Designing a minibinder for a restriction endonuclease S subunit

The target is a bacterial restriction endonuclease subunit S, or possibly one domain of it.

Target sequence: MSKVKWGEYKLIDILKWQSQKEINPLHLSALEDINEKYYPFYGQSTLNNGIISYNRLTHNVLNNPNGKPTILIHSNNQNIVYLETPFYLKDGHGATSVLQCENLNRTNQMFIIAAIDKVIKEKFAYNHKATKIELKKTVIKLPTKNGKPDFDFMESFIAELEAQRIAELTAYLKVSGLDNCKLSGEEVQALQDYESLDFAEFDITDIFDVKNTSNILSSEIVENSGNIPYLCASSENNGVSSYITYDDHYLEKGDCIFIGGKTFVVSYQENDFFSNDSHNLALYLKTCDKSKSKHFYIATCLFKSLNHRYSWGNSISKTKIKNDKISLPMKDDRPNYDVMELLISAIQKLVIKDVVQYADRKIKATKVVTSQKTVSELGGIL

The site is largely helical, with a hydrophobic stretch around the target's Ile347, Val351 and Val355 and charged residues such as Glu162, Glu195 and Lys304 elsewhere. The binder has 66 residues in three helices.

Starting binder: MDFEEFKEYVRRELKIDERKLDRFASIMRGLFEDFNRFPPSKEFRDILFELAVFIFKNDFQEFLEL

This is the structural model for those sequences.
Amino acid sequence: MSKVKWGEYKLIDILKWQSQKEINPLHLSALEDINEKYYPFYGQSTLNNGIISYNRLTHNVLNNPNGKPTILIHSNNQNIVYLETPFYLKDGHGATSVLQCENLNRTNQMFIIAAIDKVIKEKFAYNHKATKIELKKTVIKLPTKNGKPDFDFMESFIAELEAQRIAELTAYLKVSGLDNCKLSGEEVQALQDYESLDFAEFDITDIFDVKNTSNILSSEIVENSGNIPYLCASSENNGVSSYITYDDHYLEKGDCIFIGGKTFVVSYQENDFFSNDSHNLALYLKTCDKSKSKHFYIATCLFKSLNHRYSWGNSISKTKIKNDKISLPMKDDRPNYDVMELLISAIQKLVIKDVVQYADRKIKATKVVTSQKTVSELGGIL
Amino acid sequence: MDFEEFKEYVRRELKIDERKLDRFASIMRGLFEDFNRFPPSKEFRDILFELAVFIFKNDFQEFLEL
Repeated sequence: MSKVKWGEYKLIDILKWQSQKEINPLHLSALEDINEKYYPFYGQSTLNNGIISYNRLTHNVLNNPNGKPTILIHSNNQNIVYLETPFYLKDGHGATSVLQCENLNRTNQMFIIAAIDKVIKEKFAYNHKATKIELKKTVIKLPTKNGKPDFDFMESFIAELEAQRIAELTAYLKVSGLDNCKLSGEEVQALQDYESLDFAEFDITDIFDVKNTSNILSSEIVENSGNIPYLCASSENNGVSSYITYDDHYLEKGDCIFIGGKTFVVSYQENDFFSNDSHNLALYLKTCDKSKSKHFYIATCLFKSLNHRYSWGNSISKTKIKNDKISLPMKDDRPNYDVMELLISAIQKLVIKDVVQYADRKIKATKVVTSQKTVSELGGIL
Repeated sequence: MDFEEFKEYVRRELKIDERKLDRFASIMRGLFEDFNRFPPSKEFRDILFELAVFIFKNDFQEFLEL
């Protein structure tokens, strides 16, 4: 068993700063070009990996037109973003670092970004920003071979780690019996008859009891202190930012549809949870049924029906939702929950089939070897 | 709808980043092919894609983080 050798590298010695074009967001409509493709427009926010919007703008404001592997490091909050696309960048007086190197790729960037993030978390803060000057001096530790970064080792390590995580998730699906992907006759019939279904509009408050959640500020929690999900209004990780222990008086009952009040993120929360903001809504089906499938169908319909009305700057509220309607399959003047369950069950089986096939391809393409000890030795960096 | 149109739909409607979009599209190619063989209207097919995307984000989002 070989040991990993470590080298120290200044960022300026391994990454190349690129020039950047920046855009004032107020000018987006004037810059629009309908003949261009949509590309991401980045800002310094941590929400949605820093993506403010997708835009199609005149070519002369486009960064990275050839789609080379790129790392962005934002000076104010030290947020690090990897991308392989052309992109637009919000104005910031050149404060964002735009970094490339010839050997950078989707796999090794995960190692390199983790190494950078570990160092800059300790070195920089809101009042001590990660400027280009400070980042160029920053030293990170990387696996080394012949006095240079060992990109092959970093790629192999990340690929093995990903294959292990995929195998664990897939084994969970198989042990749980979720890998049965064959549609029943009723499920096939539901898909075939969908266009013949009767639909009606329903008042949301006729279907749900609507509640504002309690509020626990992120400064008041201890991250990873327990087993209960602490939700923020993010589309990432089903809204879960950490698992915590906290005062049970703040506990919200699960088995509900959760709506981020300011972001209009819609999710299903099976388990009890803590919430970060009293603007968030919990919607409880008035039926006594604990069906996950009903929630998935209706949550999709909620998003589709209301997505155009609510966003950042126009928050949903308990008061506003009283005037909202959703379109659902109908039977006997009531929501047709039976057909909703059949449709979701059918689609879940099709999704699971694709997930398992993808996982099997990735496991075959990446050998998992007895180097499990190497993963343990590197865990302190990642 | 071809596969690139499907990706653009998912990008705009779900507001996920390009890395996660590429991973999602790679996973869900089979579903796209299955739904395009299904003889529905465009509206029905689009609803099926939306349901599948919601299920994936709720239950299988961990595969995007890998």

All structures and binding effects here are computed from modelled interfaces, not measured.

1. What does A52F, in the binder's third helix, do? Predicted affinity is far lower, and the starting design remains the running best. Ala52 only grazes the target's Ile347 and Val351. With phenylalanine, no reliable pose emerges, so we can only infer that there is too little room for a ring.

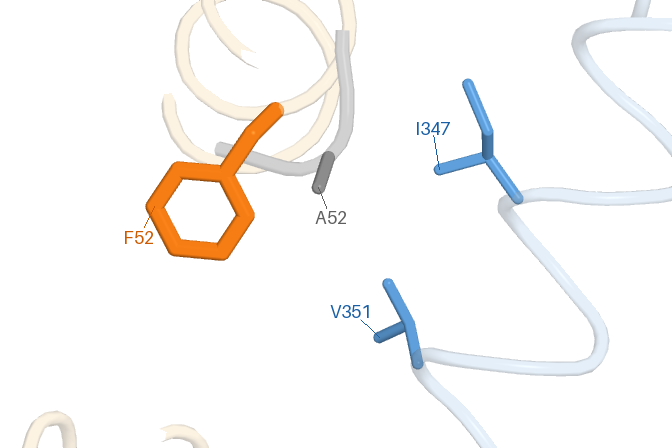
A52F laid onto the earlier pose by the target's Ile347 and Val351, with the old side chain gray, the new one orange and target residues blue. These views use one predicted model apiece and draw its polar contacts as dashes; the text follows the consensus of the predictions, so the two can differ.

2. How about I27K, in the second helix? This design is also dropped, with much lower predicted affinity. Ile27 rests against the target's Val355 and Tyr358, while the lysine version cannot be placed with confidence. A charged side chain probably suits that greasy patch poorly.

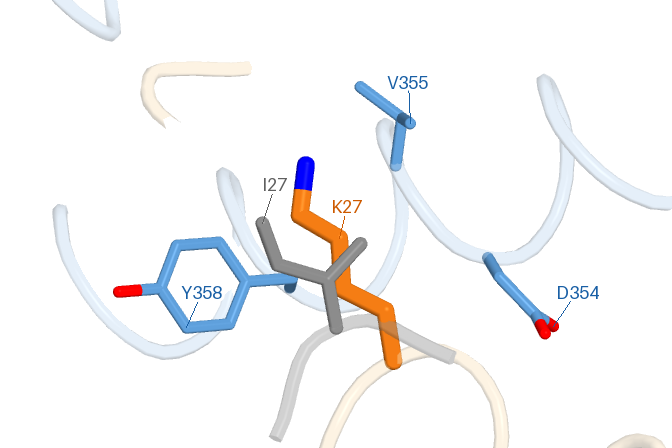
I27K laid onto the earlier pose near the target's Asp354, Val355 and Tyr358.

3. What happens with R19K and L51I together? Predicted affinity is higher, making this the running best. Binder position 19 trades a faint contact with the target's Arg106 for one with Asn49. Ile51 keeps all of leucine's target partners: Tyr297, Thr300, Ile344 and Ile347. Its branching might fit them better, but neither mutation can be credited separately.

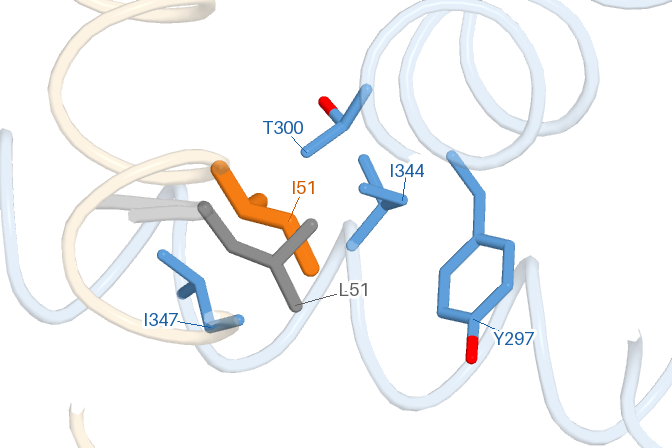
L51I among the target's Tyr297, Thr300, Ile344 and Ile347.

4. Where does P40I, in the loop before the third helix, take us? It leads to higher predicted affinity and is kept. The local contact does not explain this, since isoleucine touches the target's Glu195 less than proline did. Elsewhere, the binder's Leu31 and Phe35 gain packing on the target's Val351 and Ile347, so replacing the rigid proline may let the second helix settle.

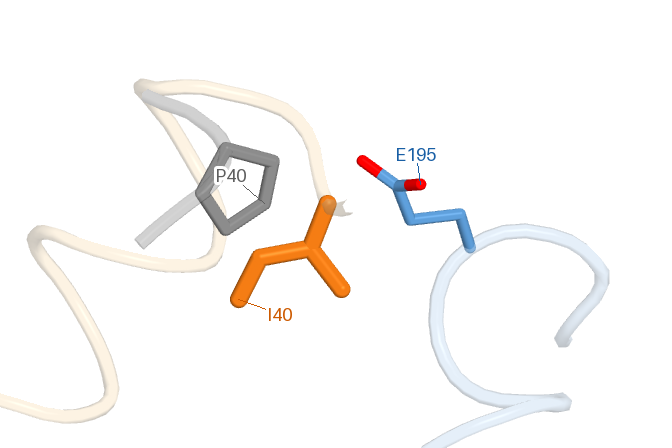
P40I beside the target's Glu195.

5. What follows from F63L, late in the third helix? Predicted affinity is about unchanged, and the running best keeps Phe63. Both side chains lie against the target's Leu169 and Val355, suggesting that this contact does not require an aromatic ring.

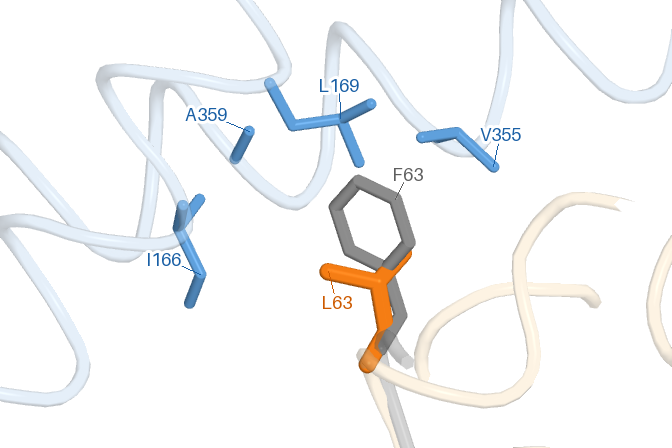
F63L with the target's Ile166, Leu169 and Val355.

6. And I47M, earlier in that helix? The mutation is carried forward, as predicted affinity is higher. Ile47 packed against the target's Tyr194 and Lys304, whereas Met47 meets Tyr194 and Tyr297. A longer, flexible chain, whose sulfur pairs well with aromatic rings, plausibly fits these tyrosines better.

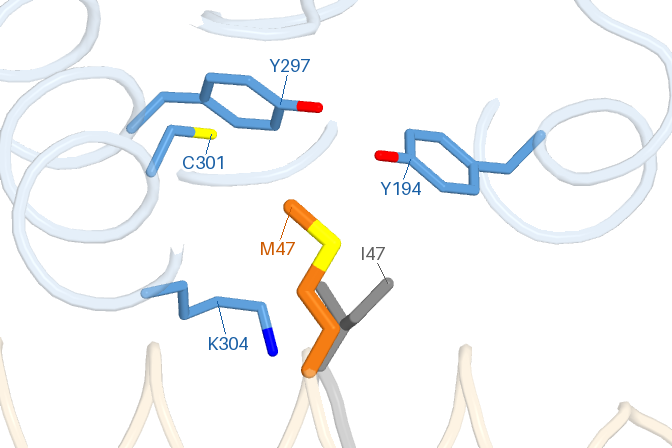
I47M near the target's Tyr194, Tyr297 and Lys304.

7. What do K19S, I40L and A52E do in combination? They give far lower predicted affinity and no trustworthy pose, so none is kept. Serine cannot make the salt bridge that the binder's Lys19 now has with the target's Glu84, and Glu52 would put size and charge beside the target's Ile347 and Val351. Crowding at 52 would agree with design 1, but the mutations cannot be separated.

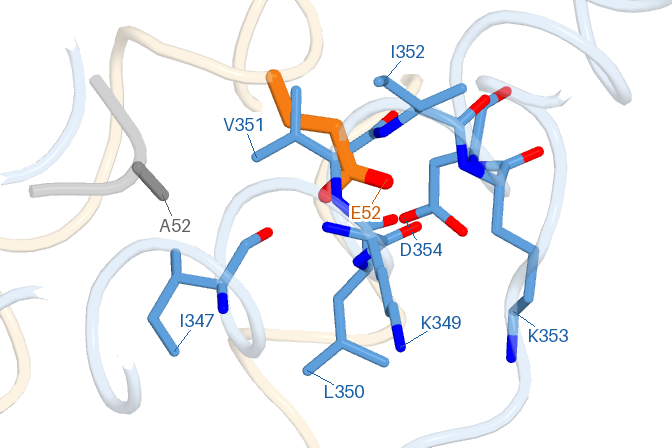
A52E laid onto the earlier pose near the target's Ile347, Leu350 and Val351.

8. What comes of L48Y with F60W, both in the third helix? Predicted affinity is much lower, and the running best stands. The pose shifts, with binder position 48 leaving the target's Leu191 and Leu343 for Leu350 and Val351. Trp60 retains the target's Val351 and Ile352 but loses Leu173 and Val355. The added bulk may push the helix out of place.

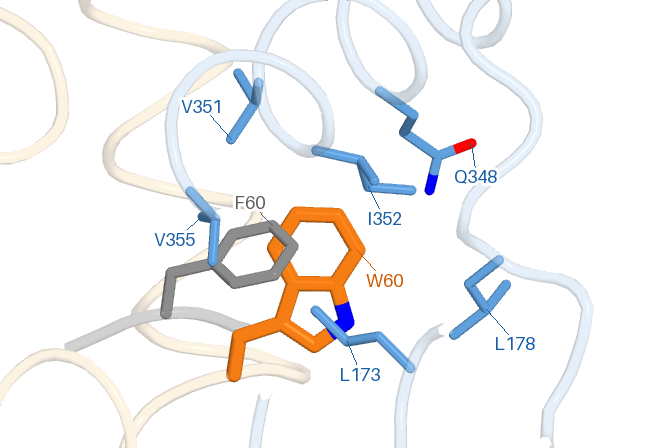
F60W with the target's Leu173, Val351, Ile352 and Val355.

9. How does a design with K19R, F44R and N58Q fare? Its predicted affinity is higher, and all three are carried forward. The restored Arg19 exchanges a salt bridge with the target's Glu84 for one with Glu162, and packs on Arg106 and Met110. Arg44 gives up phenylalanine's contacts with the target's Leu191 and Leu343, but reaches Phe199 and hydrogen-bonds to the backbone of Tyr194. Gln58 preserves asparagine's hydrogen bonds to the target's Asn238 and Tyr268 backbone. The arginines' new contacts could explain the gain, though neither is tested alone.

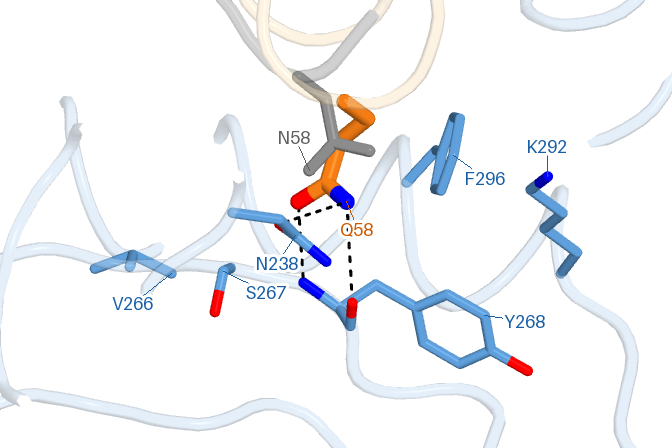
N58Q beside the target's Asn238, Tyr268 and Phe296.

10. What about I27R with L48Y? The pair is set aside because predicted affinity is lower. Leu48 was touching the target's Tyr194, while Tyr48 packs on Leu191, Leu343 and Ile347 and hydrogen-bonds to the backbone of Leu191. Arg27 hydrogen-bonds to the target's Tyr358 but loses Val355, and the binder's Arg19 loses its salt bridge. The new hydrogen bonds apparently do not repay these losses.

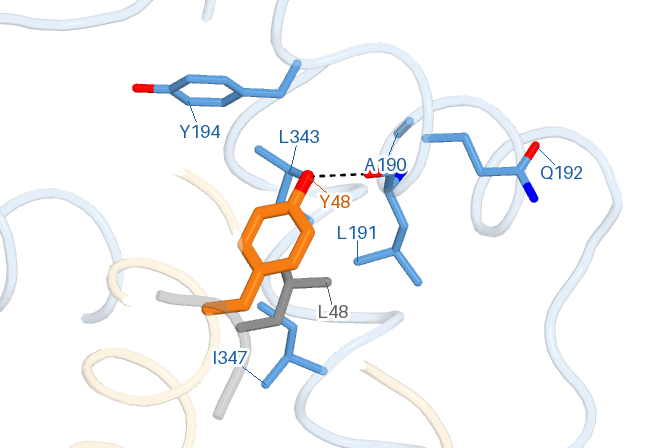
L48Y near the target's Leu191, Tyr194, Leu343 and Ile347.

11. What is the effect of I51R and F60N? Predicted affinity ends up far lower, and both are discarded. Arg51 keeps isoleucine's neighbors and adds hydrogen bonds to the target's Tyr194, Tyr297 and Thr300, but brings charge into a largely nonpolar pocket. Of Phe60's four target partners, Asn60 holds only Val355. Either the buried charge or the lost packing could be responsible.

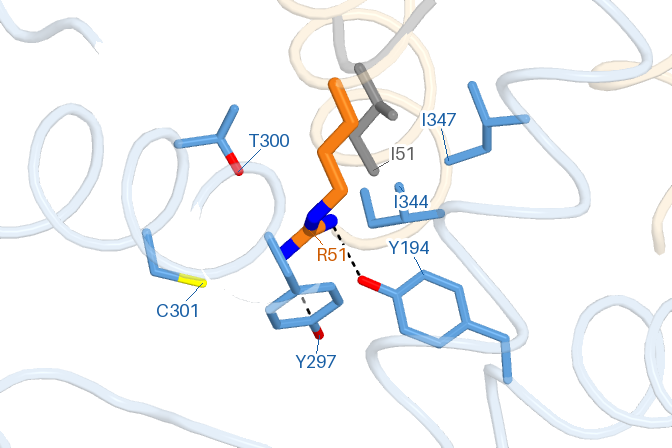
I51R among the target's Tyr194, Tyr297, Thr300 and Ile344.

12. Where do E13L, in the first helix, and L31Y, in the second, leave us? There is little change in predicted affinity, so the running best stays. Leu13 lies on the target's Phe303, as glutamate did. Tyr31 swaps the target's Val351 for Ile347, keeping Leu350 and a backbone hydrogen bond to Asp354. The binder's Asp34 loses its salt bridge with the target's Lys353, so gains and losses may cancel.

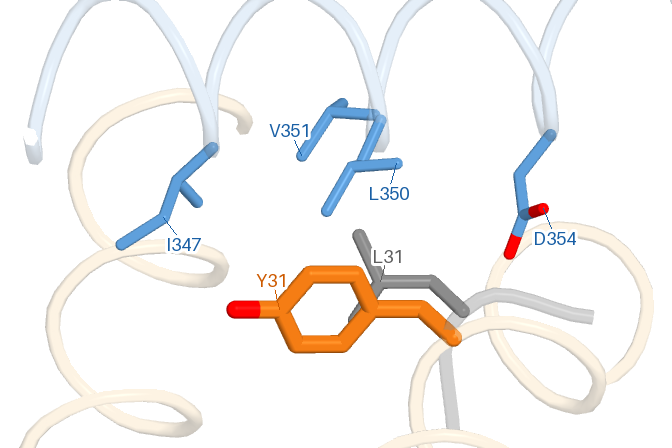
L31Y with the target's Ile347, Leu350, Val351 and Asp354.

13. What if I27R is paired with F63I? Neither is retained, since predicted affinity is far lower. Arg27 leaves the target's Val355 and Tyr358 and merely brushes Asp354. Ile63 keeps the target's Leu169 and Val355 but loses Ile166 and Leu173, which phenylalanine reaches in the running best. Thinner packing at both positions is a likely cause.

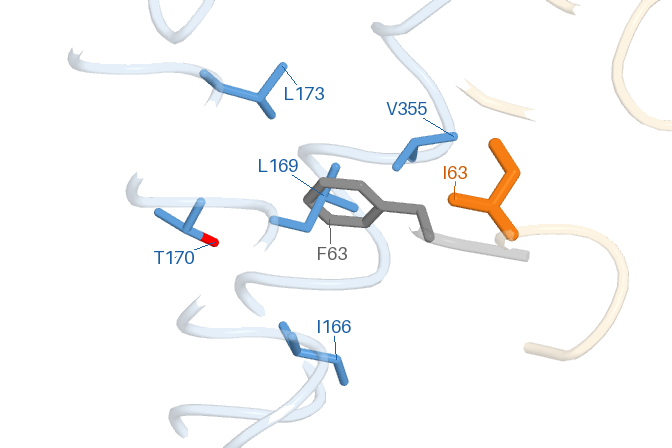
F63I near the target's Ile166, Leu169, Leu173 and Val355.

14. How do I27K and L66V, at the binder's C-terminus, work out? Much lower predicted affinity leaves the running best in place. Lys27 holds the target's Tyr358 but loses Val355. Leu66 nestled among the target's Met110, Ile158, Leu161 and Glu162, whereas the shorter valine only skims Glu162. Since I27K alone was costly in design 2, valine's share is unclear.

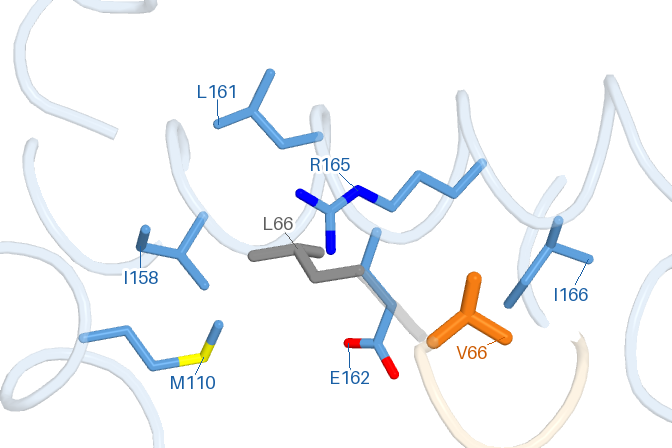
L66V by the target's Met110, Ile158, Leu161 and Glu162.

The best overall is design 9, which differs from the start by P40I, F44R, I47M, L51I and N58Q. Its predicted affinity is far higher than the starting binder's, and its interface is modelled with confidence.

Final binder: MDFEEFKEYVRRELKIDERKLDRFASIMRGLFEDFNRFPISKERRDMLFEIAVFIFKQDFQEFLEL

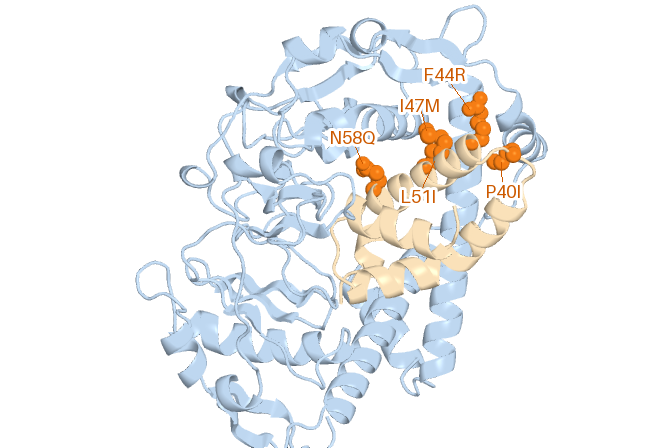
The final complex, with the target pale blue, the binder pale orange and the side chains that differ from the start as orange spheres.

So what does this target want? The predictions favor a well-fitted hydrophobic core. On the binder, that means Ile27 against the target's Val355 and Tyr358, Met47 against Tyr194 and Tyr297, Ile51 against Ile344 and Ile347, and Phe60 against Leu173 and Ile352. They also favor a small residue at binder position 52, isoleucine over proline at 40, and phenylalanine or leucine at 63. Less certainly, because these were changed only alongside other mutations, they favor leucine at 48 and 66, arginine at 19 and 44, and an amide at 58 for the target's Asn238. They argue against charge at binder position 27 and bulk at 52 and, more tentatively, against charge at 51 and a larger or polar residue at 60.